# Fitting a nanobody to a carrier domain, side chain by side chain

A methionine, long, flexible and tipped with a sulfur-bearing group, lies on a helix of our target, with leucine, valine and glutamate close by. The target is a carrier domain-containing protein from Actinomycetes, and the binder is a 118-residue nanobody. Every structure and binding outcome here comes from a computer prediction, not from an experiment.

Target sequence: MGTSTENASVEQQLLSFLEERTKTPWTPDRDLFADGGLSSLFAMELVVHLESTYDIMVAGPDLQLTNFRTVNAMVAMVDRLRQAAGE

Starting nanobody: QVQLVEYGGGSVQAGGYLRLSCVASGSIDSDYVMGWYRQAPGKERELVASITGDGRTRYADSVKGRFTISRDNAKNTVYLQMNSLKPEDTAVYYCAAFKLGEILGLYWGQGTQVTVSS

Backbone model:
């Protein structure tokens, strides 16, 4: 099982980022903002992180909380936006 | 619809100071977190400072003690006082406004260049 961790998926990268910043482990389906979860300040940081890391622009219709509630949602959005940007 | 316009960028010698302002047009209420980000050539955009509508602030470690963010809700304006400037502060500085909700409110300014020469 010597899988290519250096080509870690967007999912793995986001899970690692979240664990580093929050000091807690996350799962791909766990709601980031439920039950007094992450703050609006962190949501802003998260959008900036996604745009910088994946060279995408999150604007207009993509600025919906549902796109940021879970790692799964963010992965789907990132994949879609990278395709639109011609990556 | 909100537009953000940055003012106050320019060139300054190391050790100098600059004051940036960002004027919002449109409806910005106290639920928006406002702040400043910067991007130097070849680097990722990074948070410099942010301020909530009720005045709570956050700073990047690299600017603590040198930069001060403040906000005038009546004028829809956020300020960044930059003291003791260093060459590594050279970047394009972007104003941002953010509101968490069912639809996220996120707006960016066009950016203003700050250049600190040694």
């Amino acid at each position: 099982m010597g899988t290519s961790t250096e080509n870690a998926s967007v999912e793995q990268q986001l899970l690692s980022f979240l664990e580093e910043r929050t000091k807690t482990p996350w799962t791909p389906d766990r709601d980031l903002f439920a039950d007094g979860g992450l703050s609006s300040l962190f949501a802003m940081e998260l959008v900036v992180h996604l745009e910088s890391t994946y060279d995408i622009m999150v604007a207009g219709p993509d600025l919906q909380l549902t796109n940021f509630r879970t790692v799964n949602a963010m992965v789907a959005m990132v994949d879609r936006l990278r395709q639109a940007a011609g990556e | 619809q909100v537009q953000l316009v940055e003012y106050g960028g320019g060139s300054v010698q190391a050790g100098g100071y600059l004051r940036l302002s960002c004027v919002a047009s449109g409806s910005i209420d106290s639920d928006y977190v406002m702040g400043w980000y910067r991007q130097a050539p070849g680097k990722e955009r990074e948070l410099v400072a942010s301020i909530t509508g009720d005045g709570r602030t956050r700073y990047a470690d690299s600017v603590k003690g040198r930069f001060t963010i403040s906000r005038d809700n009546a004028k829809n304006t956020v300020y960044l006082q930059m003291n003791s400037l260093k060459p590594e502060d050279t970047a394009v500085y972007y104003c941002a406004a953010f509101k968490l909700g069912e639809i996220l409110g996120l707006y960016w300014g066009q950016g203003t260049q700050v250049t600190v020469s040694s």

Residues are numbered sequentially along each chain, not by an antibody scheme. All mutations are in the nanobody, and each mutant is built from and compared with the best design so far. At the outset that is the starting design, which has no reliably modelled position on the target.

## 1. Arginine 58 to asparagine

Changing arginine 58 to asparagine in CDR2, the second binding loop, is predicted to leave binding about the same. A long, positive side chain becomes short and neutral, but neither version docks convincingly, so there are no contacts to compare. The starting design stays.

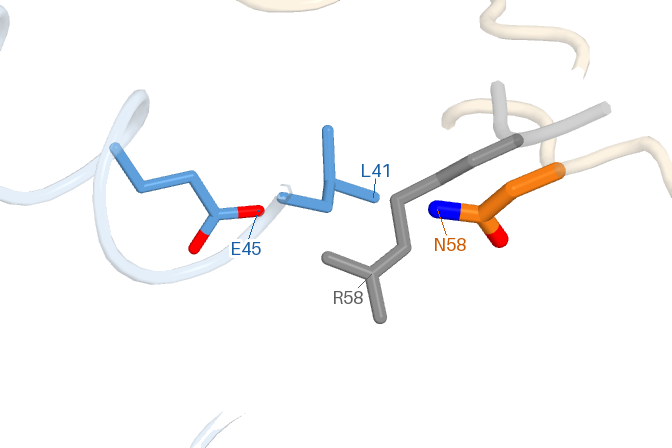
Arginine 58 to asparagine near the target's Leu41 and Glu45, with the old side chain in gray, the new one in orange and target residues in blue. Each close-up shows one of several predicted models, with close polar atoms joined by dashes; the description keeps to bonds found in a majority of the models.

## 2. Phenylalanine 98 to tyrosine, leucine 106 to tyrosine

Two CDR3 mutations, phenylalanine 98 to tyrosine and leucine 106 to tyrosine, are together expected to reduce affinity. Each brings a polar hydroxyl to a greasy position. With the placement still uncertain, contacts cannot explain the loss, and neither mutation is kept.

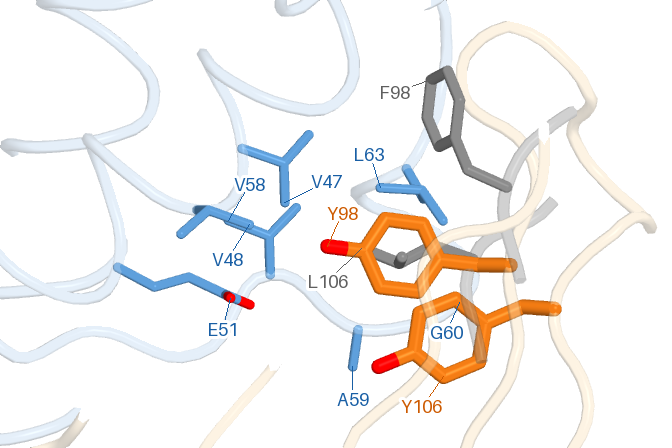
Phenylalanine 98 and leucine 106 to tyrosine, with target residues including Val47, Val48 and Leu63.

## 3. Leucine 104 to methionine, leucine 106 to phenylalanine

Mutating leucine 104 to methionine and leucine 106 to phenylalanine, both in CDR3, is predicted to boost binding. A well-defined complex now appears. The nanobody's Met104 makes a backbone-to-backbone hydrogen bond with the target's Leu63 and rests against Leu63 and Phe68. Its Phe106 covers the target's Met44, Val47, Val48 and Leu63.

A flexible nonpolar chain and a broad ring plausibly fit this oily surface better than two branched leucines, though the credit belongs to the pair. Both are carried forward in the new best design so far.

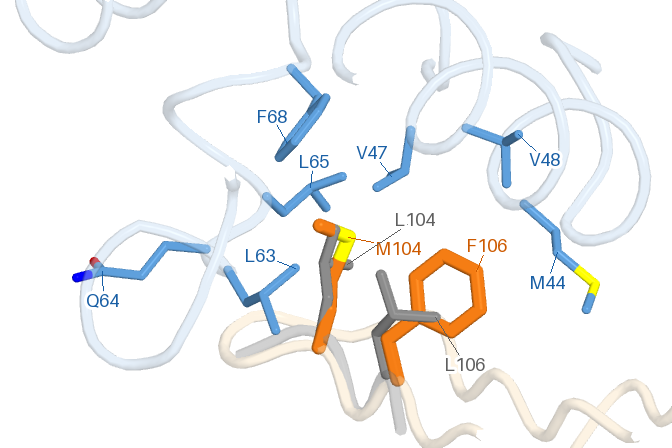
Leucine 104 to methionine and leucine 106 to phenylalanine, with target residues including Met44, Val47, Val48, Leu63 and Phe68.

## 4. Glutamate 102 to leucine, phenylalanine 106 to arginine

Predicted binding diminishes sharply when glutamate 102 goes to leucine and phenylalanine 106 to arginine. Glu102, also in CDR3, had a backbone hydrogen bond with the target's Leu65, while Phe106 covered the patch around the target's Met44. The mutant has no dependable placement. Burying arginine's charge there would probably be costly, but either mutation could contribute, and both are dropped.

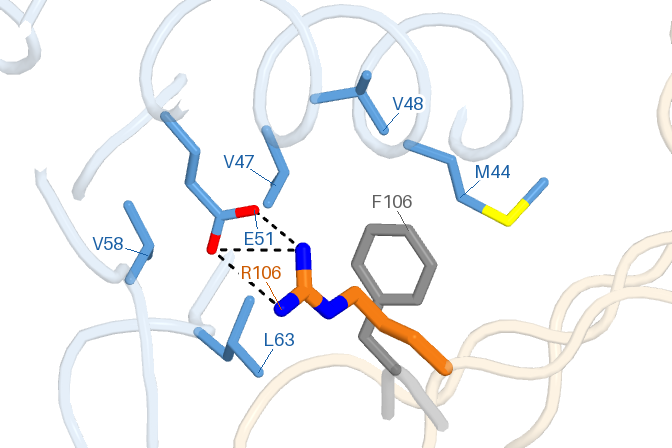
Phenylalanine 106 to arginine, with target residues including Met44, Val47, Val48 and Leu63.

## 5. Threonine 52 to isoleucine

In CDR2, threonine 52 to isoleucine is expected to reduce affinity greatly. Thr52 leans against the target's Leu41, so a greasier side chain might seem a natural partner, yet the complex becomes uncertain. The position may need some polarity, or lack room for isoleucine. Threonine stays.

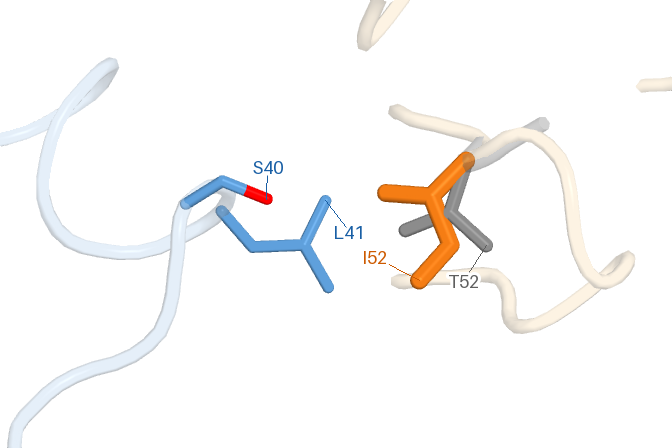
Threonine 52 to isoleucine, laid onto the earlier design's pose, beside the target's Ser40 and Leu41.

## 6. Arginine 58 to tyrosine

Swapping arginine 58 for tyrosine is predicted to diminish binding severely. In the best design so far, Arg58 lies against the target's Glu45 and forms a salt bridge with it. Neutral tyrosine cannot supply that charge pairing, which probably explains why the mutant no longer docks clearly, and it is discarded.

Losing this arginine made little difference in mutant 1, but that design had no defined interface to disrupt. A residue's value depends on the design around it.

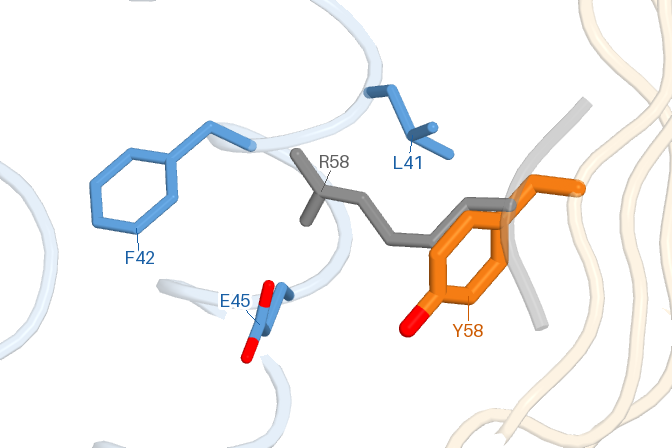
Arginine 58 to tyrosine, with the target's Leu41, Phe42 and Glu45.

## 7. Threonine 52 to valine, isoleucine 103 to histidine

A large drop in affinity is expected from threonine 52 to valine combined with isoleucine 103 to histidine. Thr52 touched the target's Leu41, and Ile103 in CDR3 only grazed the target's Leu63. The mutant gives no trustworthy contacts and is not kept.

Valine has nearly threonine's shape without the hydroxyl, so the result fits a need for polarity at 52. The histidine could equally be responsible.

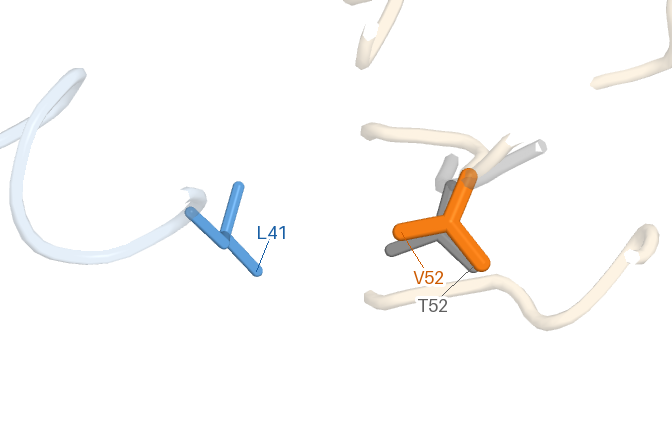
Threonine 52 to valine beside the target's Leu41.

## 8. Serine 50 to arginine, isoleucine 103 to serine

Taking serine 50 to arginine in CDR2, along with isoleucine 103 to serine, is predicted to diminish binding strongly. The original residues only brush the target, Ser50 at Leu41 and Ile103 at Leu63, yet the mutant loses its clear placement. Arginine may crowd a tight space, or isoleucine may help shape CDR3. The pair cannot separate these ideas, and neither mutation goes forward.

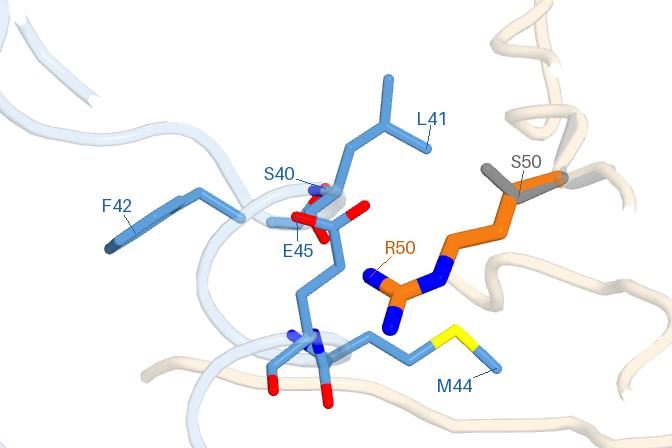
Serine 50 to arginine, laid onto the earlier design's pose, with target residues including Leu41, Met44 and Glu45.

## 9. Phenylalanine 106 to proline

With phenylalanine 106 changed to proline, expected affinity is much reduced. The ring that lay across the target's Met44, Val47, Val48 and Leu63 is gone, and no convincing complex remains. Proline has little reach and also constrains the backbone, so both lost coverage and a distorted loop are possible causes. Phe106 stays.

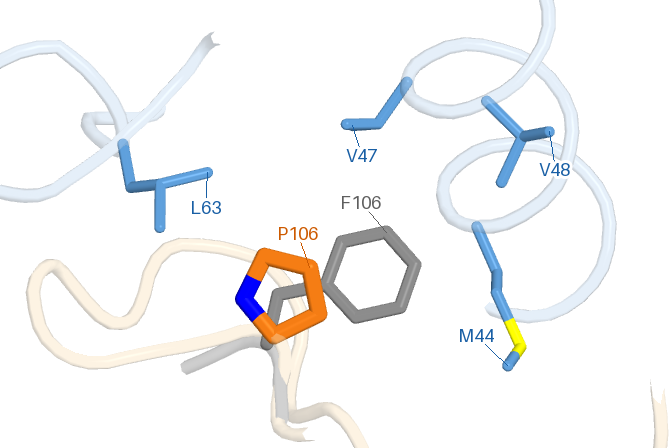
Phenylalanine 106 to proline, laid onto the earlier design's pose, with the target's Met44, Val47, Val48 and Leu63.

## 10. Phenylalanine 106 to serine

Phenylalanine 106 to serine is predicted to diminish binding by a wide margin. Small, polar serine offers little to the nonpolar patch that the ring covered, and docking is again uncertain. Since serine lacks proline's backbone constraint, losing the ring looks sufficient to do the damage. The mutant is set aside.

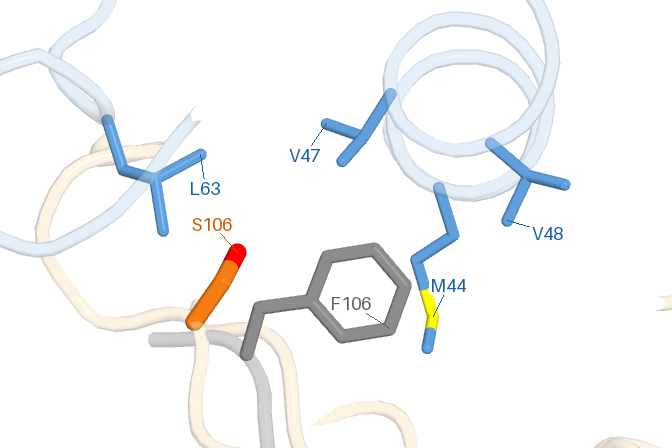
Phenylalanine 106 to serine, with the target's Met44, Val47, Val48 and Leu63.

## 11. Phenylalanine 98 to tyrosine, glutamate 102 to serine

Pairing phenylalanine 98 to tyrosine with glutamate 102 to serine is expected to reduce affinity steeply. Phe98 nestled against the target's Ser40, Ala43 and Met44, and Glu102 bonded through its backbone to the target's Leu65. Neither interaction can be traced in the poorly placed mutant. An added hydroxyl may fit badly at 98, but that mutation has not been tested alone. Both original residues remain.

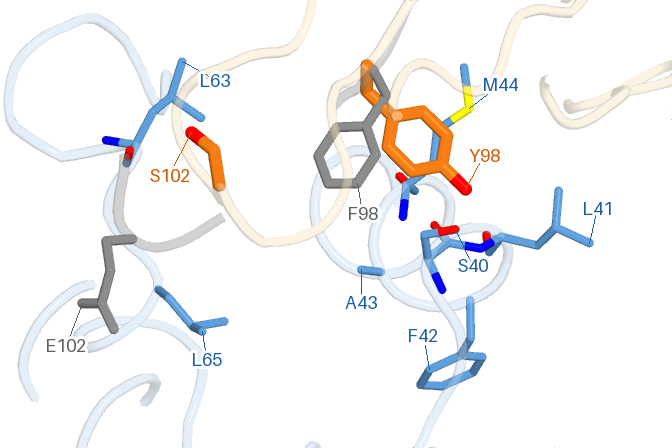
Phenylalanine 98 to tyrosine and glutamate 102 to serine, laid onto the earlier design's pose, with target residues including Ser40, Ala43, Met44 and Leu65.

## 12. Glutamate 102 to glycine

On its own, glutamate 102 to glycine is predicted to diminish binding. Glycine could in principle keep the backbone hydrogen bond to the target's Leu65, yet the complex is no longer well defined. This suggests that the side chain matters too, perhaps through its charge or by keeping the loop less floppy. Glu102 is retained.

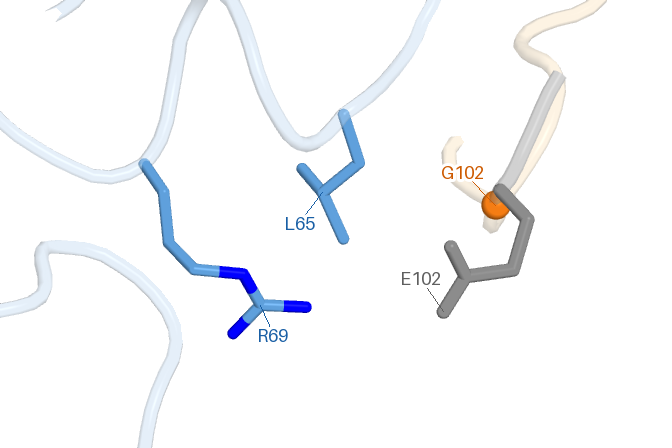
Glutamate 102 to glycine, with the target's Leu65 and Arg69.

## 13. Phenylalanine 106 to valine

Expected affinity is heavily reduced by phenylalanine 106 to valine. Valine is nonpolar like the ring it replaces, but probably too short to span the target's Met44, Val47, Val48 and Leu63, and the mutant finds no secure position. Alongside proline and serine, this suggests that the site needs size as well as greasiness. Phenylalanine stays.

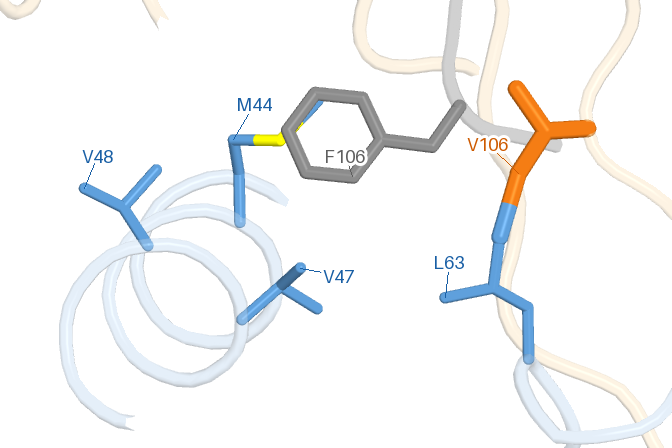
Phenylalanine 106 to valine, with the target's Met44, Val47, Val48 and Leu63.

## 14. Leucine 100 to phenylalanine

In CDR3, leucine 100 to phenylalanine is predicted to boost binding. Leu100 touched the target's Phe33 and Ser40. Phe100 keeps those neighbors and also reaches the target's Ala43 and Leu65, so the larger ring appears to fill space that leucine left open.

Other contacts shift too: the nanobody's Ile103 settles against the target's Gln64, while its Phe106 loses touch with the target's Leu63. This mutant becomes the best design so far.

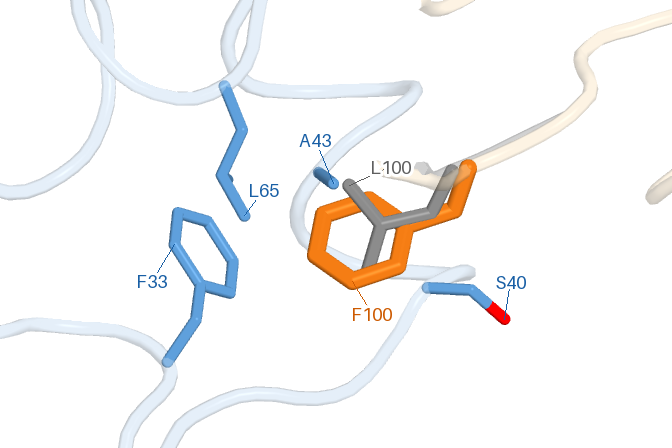
Leucine 100 to phenylalanine, with the target's Phe33, Ser40, Ala43 and Leu65.

## 15. Methionine 104 to phenylalanine

Changing methionine 104 to phenylalanine is expected to reduce affinity drastically. Met104 fitted against the target's Leu63, Gln64 and Phe68 while holding its backbone hydrogen bond to Leu63. With the ring in its place, the complex is doubtful. Methionine can bend around neighbors, which may suit this spot better than a rigid ring or the original branched leucine. Met104 is kept.

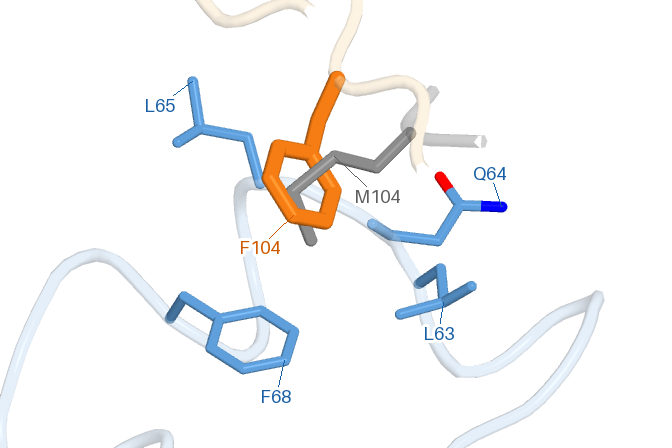
Methionine 104 to phenylalanine, with the target's Leu63, Gln64, Leu65 and Phe68.

## 16. Glutamate 102 to aspartate

Shortening glutamate 102 to aspartate is predicted to diminish binding. In the best design so far, Glu102 makes a salt bridge with the target's Arg69 as well as the backbone bond to Leu65. Asp102 keeps the hydrogen bond but loses the salt bridge. The charge is the same, so the likely problem is reach: aspartate is one carbon shorter. Glutamate stays.

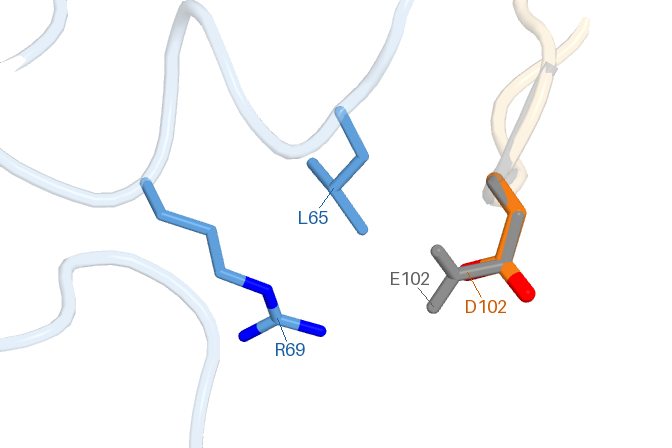
Glutamate 102 to aspartate, with the target's Leu65 and Arg69.

## 17. Threonine 52 to aspartate

Threonine 52 to aspartate is expected to enhance affinity greatly. Asp52 sits against the target's Leu41 just as threonine did, so the contacts do not explain the gain. Given the results with isoleucine and valine, a small polar residue may suit this position, perhaps by steadying CDR2 or by interacting well with water. The mutation is carried forward.

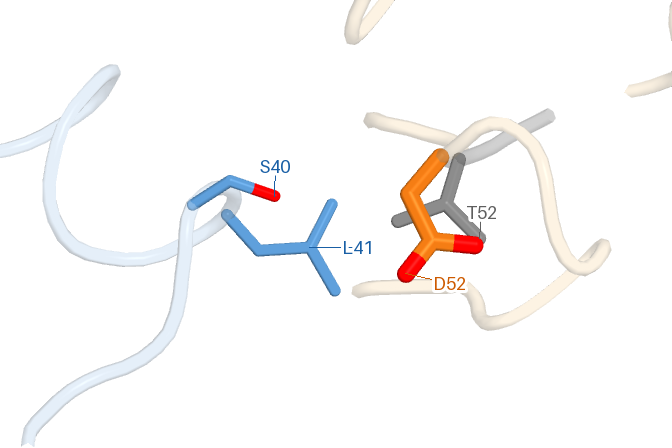
Threonine 52 to aspartate beside the target's Ser40 and Leu41.

## The resulting design

Mutant 17 is the best design overall. It differs from the start by Asp52, Phe100, Met104 and Phe106, is predicted to bind far more strongly, and has a confidently modelled interface.

Final nanobody: QVQLVEYGGGSVQAGGYLRLSCVASGSIDSDYVMGWYRQAPGKERELVASIDGDGRTRYADSVKGRFTISRDNAKNTVYLQMNSLKPEDTAVYYCAAFKFGEIMGFYWGQGTQVTVSS

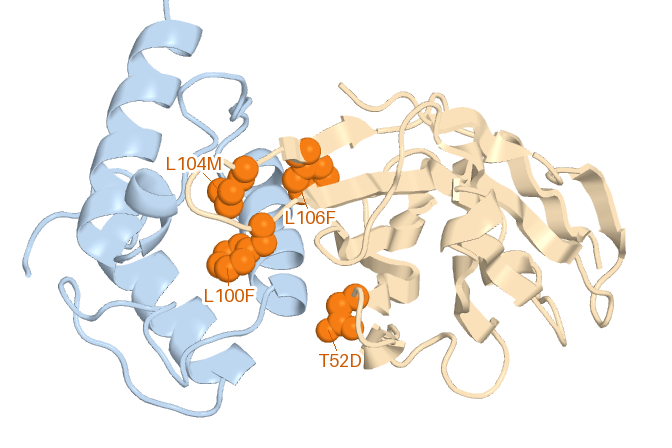
The whole final complex, with the target in pale blue, the nanobody in pale orange and the side chains that differ from the start as orange spheres.

## What this target wants from a binder

The predictions favor broad nonpolar coverage of the helix around the target's Met44. The nanobody's Phe106 covers Met44, Val47 and Val48, and its Phe98 meets Ala43 and Met44. Other nanobody residues, never mutated here, join in: Val33 of CDR1 touches Ser40, Leu41 and Met44, while in the framework Tyr37 meets Met44 and Val48, Trp108 meets Val48, and Leu47 lies against Glu45.

The rest of CDR3 calls for specific shapes. Phenylalanine is favored at 100, reaching the target's Phe33, Ser40, Ala43 and Leu65, and flexible methionine at 104, against the target's Leu63, Gln64 and Phe68. Backbone hydrogen bonds from binder positions 102 and 104 fasten the loop to Leu65 and Leu63, with the nanobody's Ile103 resting on Gln64 between them.

Among charged residues, the predictions favor a full-length glutamate at 102 for the target's Arg69 and an arginine at 58 for the target's Glu45, even though that arginine also lies near the like charge of the target's Arg21. Aspartate is preferred at 52, for reasons that remain unclear.

They argue against small side chains at 106, phenylalanine at 104, shortening the side chain at 102, tyrosine at 58 and isoleucine at 52. Arginine at 50 or 106, tyrosine at 98, valine at 52 and polar replacements at 103 also deserve caution, although each was tried only alongside another mutation.